Shaping a minibinder against a YhcH/YjgK/YiaL family protein

The target is a YhcH/YjgK/YiaL family protein from Verrucomicrobiota: MIVDHISNWKSYSLGEAWEKAFGFLETLSVDAEEKEYPIDGDAIFARVMSYPTKVETDPTAVLEAHRKYVDIQMALVESERIAVYPTHEMVTKDTYDAERDVEFFEYKEPGKLQLSMYPGTFAVLFPQDAHMPQLFTEREGAVVKKVVVKVLAERLRG

The starting design is a 77-residue minibinder: GEKRKMTDAELLEIYRRLMKRLKNNPDSFEGLNEEEREFLIEKLEAKIEELEKQPYPEVSQIKAAEILKEVVEKLKQ

The site spans loops and strands. Binder helix 1 lies against the target loop from E56 to A61. Helix 3 touches that loop too and reaches target D94, R100, V102, F104 and Q134, while the binder loop leading into it rests near target E36 and M49.

Every structure and binding outcome here is a computer prediction, not a measurement. Each round makes substitutions in the template, the best design so far, and is compared with it.

1. What does K23A+S60Y+A64L do? Binder K23 hydrogen-bonds to the backbone of target E56, D58 and A61, S60 bonds to target Q134, and A64 rests on target T60. The variant is a far poorer predicted binder, with no reliable placement on the target. Alanine cannot make lysine's bonds, and the two larger side chains may crowd the interface.

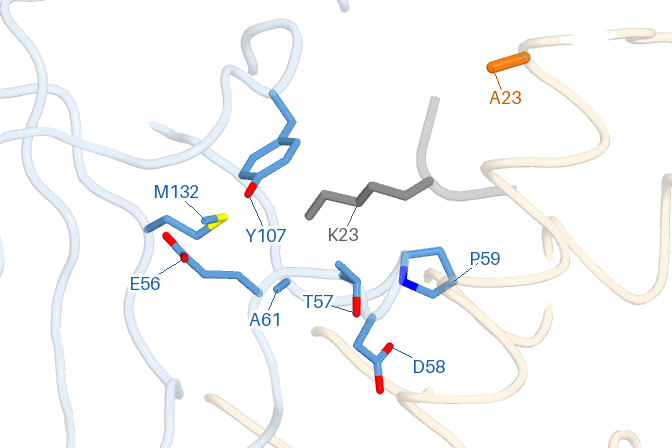
K23A laid onto the earlier pose near target E56, D58 and A61, with the old side chain gray, the new one orange and target residues blue. These views use one predicted model apiece and draw its polar contacts as dashes; a bond that most other predictions lack is treated as absent in the text.

2. How does E58H+Q61R+L68V fare? Binder E58 touches target M49, Q61 grazes the same strand, and L68 leans on target T60. Predicted binding is much poorer, and no convincing complex forms. Losing an acid while adding arginine may be unwelcome near target R47 and K150, though the shorter valine could also matter.

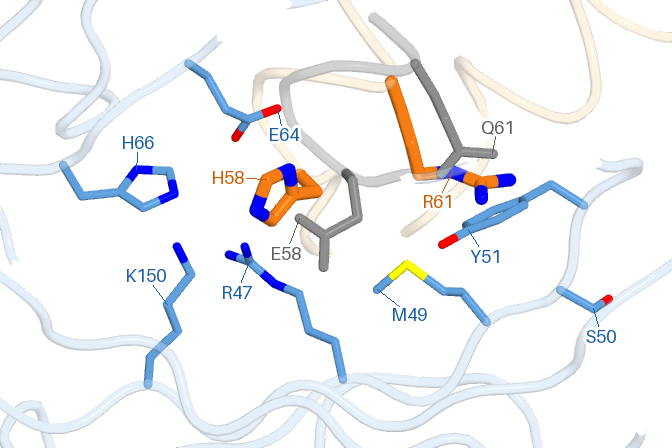
E58H and Q61R near target R47, M49, Y51 and K150.

3. What about R16K+K63L+A64S? Binder R16 has no lasting contact, K63 forms a salt bridge with target D94 and lies against F104, and A64 meets target T60. This is a far poorer predicted binder whose position is uncertain. Leucine offers hydrocarbon but no charge, so the missing salt bridge is one plausible cause.

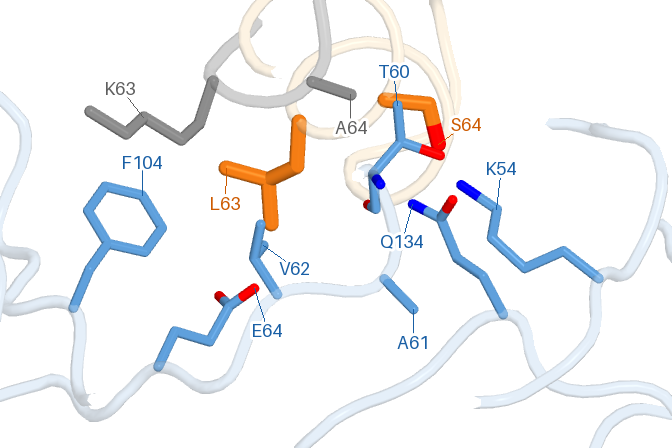
K63L and A64S laid onto the earlier pose, near target T60, V62 and F104.

4. What happens with R16K+V59P+S60N? Binder R16 holds nothing steadily, V59 touches target R100 and V102, and S60 bonds to target Q134. The result is a far better predicted binder and becomes the template. N60 hydrogen-bonds to both target E64 and Q134, binder P59 sits on target V102, and K16 only brushes target E140. Binder I62 now meets target R100, and E58 gains a salt bridge to target K150, despite nearing the acidic D71. Asparagine's longer reach probably helps, and proline may steady the start of helix 3, but their effects are not separated.

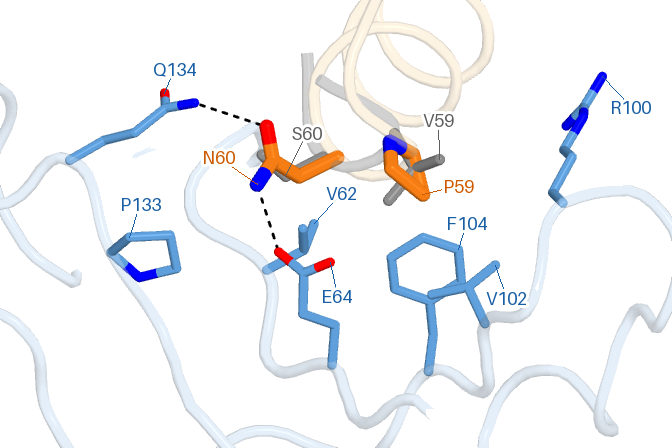
S60N and V59P near target E64, R100, V102 and Q134.

5. Does N60T+I67V make a difference? Binder N60 links target E64 and Q134, while I67 rests on target P59. The pair gives a much poorer predicted binder with no settled pose. Threonine may be too short to span both partners, and valine may leave a gap beside the target's proline.

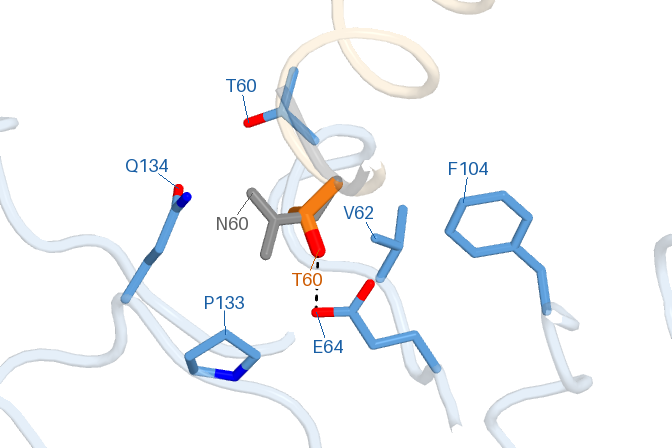
N60T near target E64, P133 and Q134.

6. Where does E58D+E66M+I67V lead? Binder E58 pairs with target R47 and K150, E66 pairs with target R100, and I67 touches target P59. It leads to far poorer predicted binding and no dependable docking. Aspartate keeps the charge but may fall short of its partners, methionine cannot form a salt bridge, and valine again shares the suspicion.

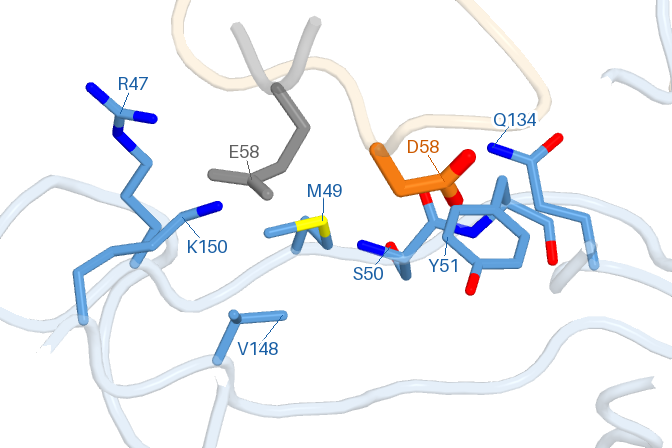
E58D laid onto the earlier pose, near target R47, M49 and K150.

7. How does helix 3 respond to I62P+K63E? Binder I62 lies against target R100, and K63 engages target D94 and F104. The design is a far poorer predicted binder and cannot be placed with confidence. Glutamate probably repels target D94, and a proline this far into the helix may distort it.

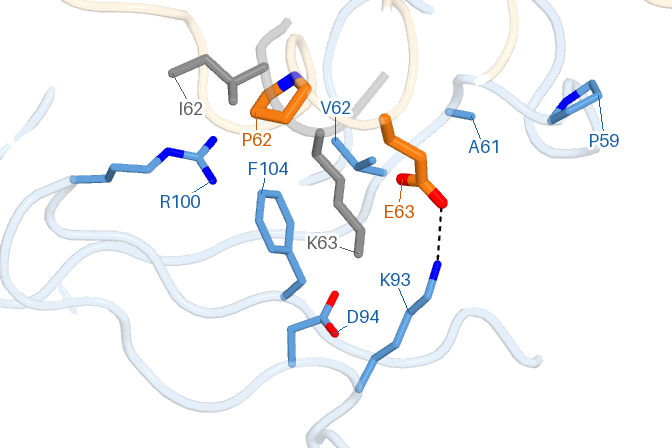
K63E and I62P near target D94, R100 and F104.

8. What comes of three phenylalanines, L12F+Y56F+N60F? Binder L12 has no steady partner, Y56 touches target E36 and R47, and N60 bonds to target E64 and Q134. Predicted binding is about the same, so the template stays. F12 remains unengaged, and F56 keeps its neighbours and adds target K35. F60 settles against target Y51, E64, P133 and Q134, with a backbone hydrogen bond to E64. Broader packing may make up for the lost side-chain bonds.

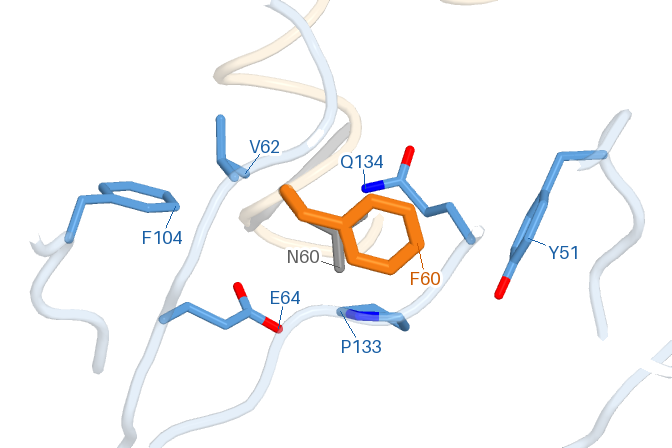
N60F near target Y51, E64, P133 and Q134.

9. What is the effect of E30S+K43V+Y56F? Of these binder residues, only Y56 keeps contact with the target, at E36 and R47. The variant is a comparable predicted binder and is not carried forward. S30 and V43 find no partners, while F56 touches target K35, E36 and R47. The tyrosine hydroxyl appears dispensable.

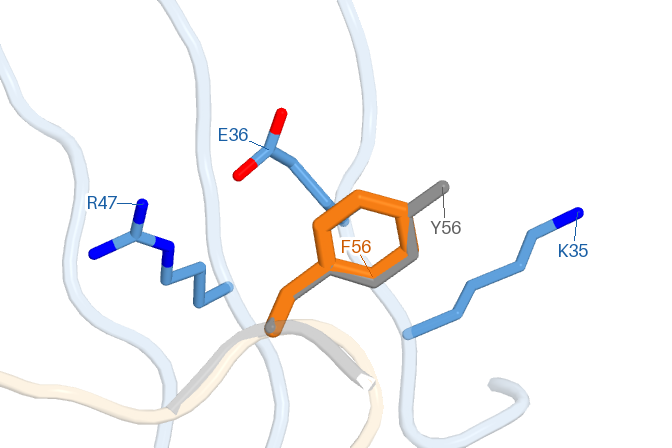
Y56F near target K35, E36 and R47.

10. How does E58S+K63E turn out? Binder E58 makes salt bridges to target R47 and K150, and K63 makes one to target D94. A far poorer predicted binder results, without a trustworthy pose. Serine removes one charge and glutamate reverses the other, likely spoiling the electrostatic match in both places.

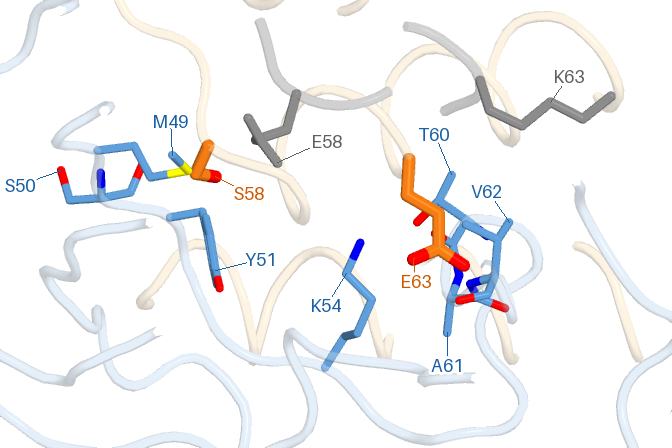
E58S and K63E laid onto the earlier pose, near target M49, Y51 and V62.

11. What does L44T+Y56K+P59A bring? Binder L44 has no regular target contact, Y56 lies on target E36 and R47, and P59 meets target V102. Predicted binding is much poorer, and the complex is ill defined. Lysine replaces a flat ring with a positive charge near target R47, and alanine lacks proline's rigidity. Either could matter, as could an effect of T44 on the binder's fold.

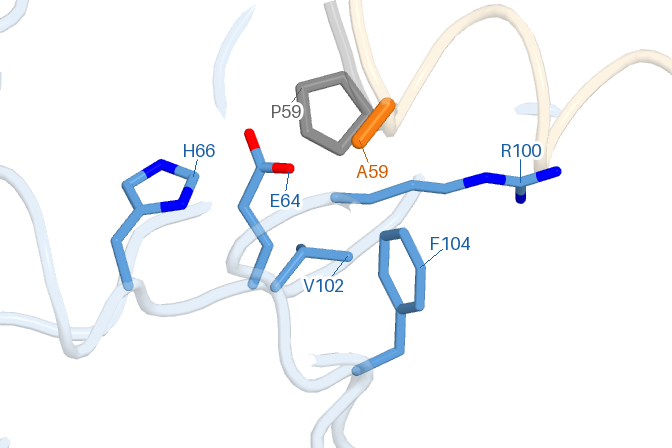
Binder P59A near target R100, V102 and F104.

12. And I14V+Y56F? Binder I14, in helix 1, makes no steady target contact, while Y56 touches target E36 and R47. This is a better predicted binder, and both substitutions enter the template. V14 stays unengaged, and F56 rests on target E36. Elsewhere, binder K20 gains a backbone hydrogen bond to target T57 and a salt bridge to E140, and K23 now presses against target D58. Since Y56F brought no gain in rounds 8 and 9, V14 may subtly reseat helix 1, but the substituted residues' own contacts do not explain the result.

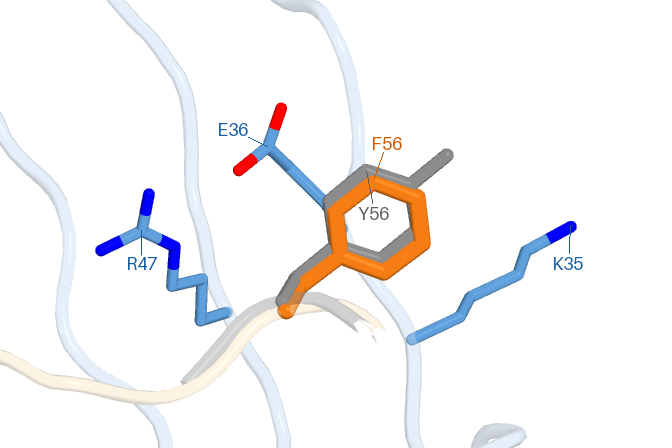
Y56F beside target K35, E36 and R47.

13. What follows from Q54I+Q61T+E70D? Binder Q54 and E70 lack steady partners, and Q61 only skims target M49, Y51 and Q134. Predicted binding is essentially unchanged, and the template is kept. None of the new residues holds a target contact, which suggests these positions contribute little directly.

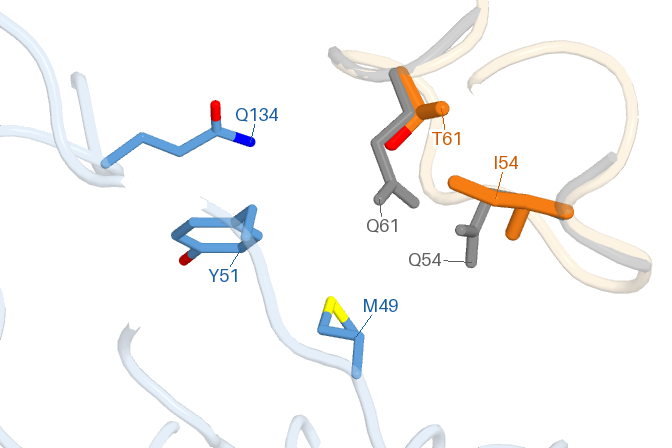
Q61T and Q54I, shown with target M49, Y51 and Q134.

14. How does the design take M19S+P59S+N60K? Binder M19 covers target P59, the binder's own P59 touches target V102, and N60 bonds to target E64 and Q134. It becomes a far poorer predicted binder with no clear docking position. The serines probably give up nonpolar packing, and lysine may fit badly despite the nearby acid.

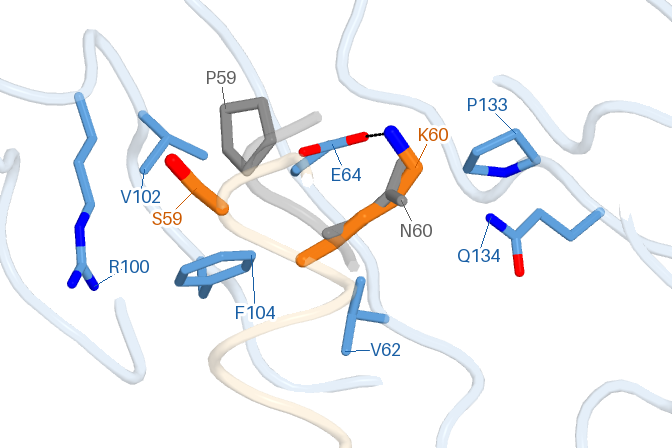
Binder N60K and P59S near target E64, V102 and Q134.

15. What does K23R+E66L change? Binder K23 bonds to the backbone of target E56 and A61, and E66 pairs with target R100. The variant is a poorer predicted binder. R23 still bonds to the target backbone, at E56, D58 and A61, but L66 has no lasting contact, and binder K20 loses its links to target T57 and E140. The missing salt bridges are a likely cost, and the bulkier arginine may also shift helix 1.

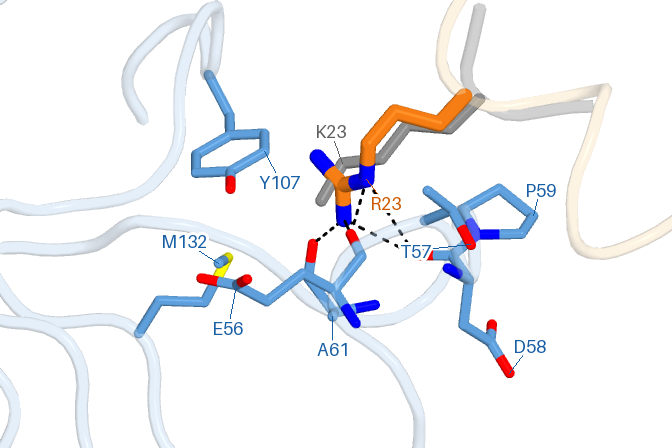
K23R near target E56, D58, A61 and Y107.

16. What happens under E58Q+A64S? Binder E58 pairs with target R47 and K150, and A64 sits on target T60. Predicted binding is far poorer. Q58 hydrogen-bonds to target R47 and still touches M49, but forms no salt bridges. S64 adds a bond to the backbone of target T60, and binder K23 and K47 gain polar links to target D58, while K20 loses those to target T57 and E140. Glutamine nearly matches glutamate in shape, pointing to charge as the cause, although A64S is never tested alone.

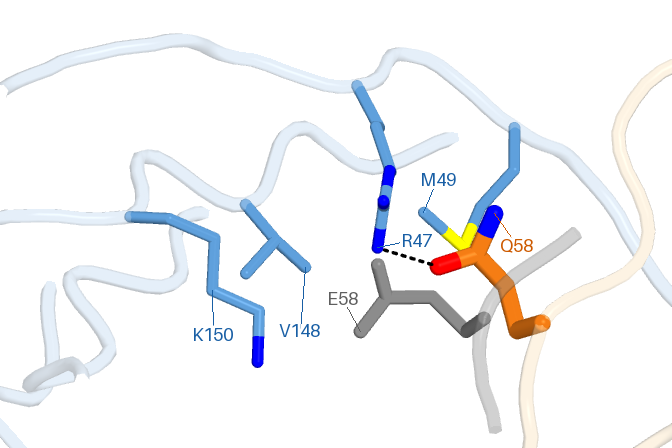
E58Q near target R47, M49, V148 and K150.

17. What about K20N+K23N? Binder K20 holds target T57 and E140, while K23 bonds to the target loop's backbone and lies against Y107. Together they make a poorer predicted binder. Both asparagines hydrogen-bond to target T57, N23 to its backbone, but their other partners are gone. They seem too short to replace lysine, and neither can form a salt bridge.

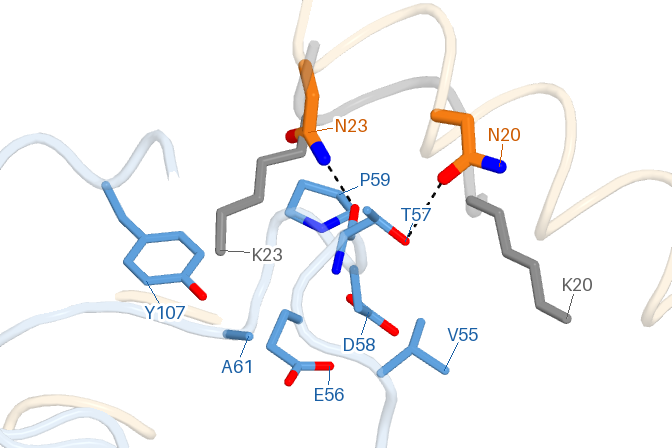
K23N and K20N near target E56, T57, A61 and Y107.

The best design is the round 12 template, a far better predicted binder than the start, with a confidently modelled interface. It carries I14V+R16K+Y56F+V59P+S60N: GEKRKMTDAELLEVYKRLMKRLKNNPDSFEGLNEEEREFLIEKLEAKIEELEKQPFPEPNQIKAAEILKEVVEKLKQ

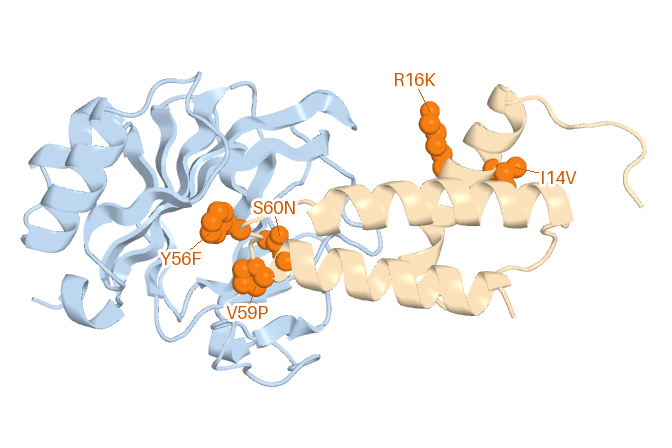
The final complex, with the target pale blue, the binder pale orange and side chains that differ from the start as orange spheres.

The predictions favor a binder that matches the target's scattered charges. That means glutamate at binder position 58 for target R47 and K150, lysine at 63 for target D94, and glutamate at 66 for target R100. On helix 1, they favor lysines at 20 and 23, long enough to reach target E140 and the backbone of the E56 to A61 loop. Nonpolar binder residues cover that loop, with M19, L22 and I67 on target P59, and A64 and L68 on target T60.

Around the start of helix 3, the favored combination is an aromatic ring at 56, proline at 59 and asparagine at 60, where phenylalanine also appears tolerated. The predictions argue against removing or reversing the paired charges, shortening the side chains that reach or cover the target, enlarging A64, placing threonine or lysine at 60, and putting proline at 62. Because these substitutions all came in combinations, each warning is an inference about its share of the outcome.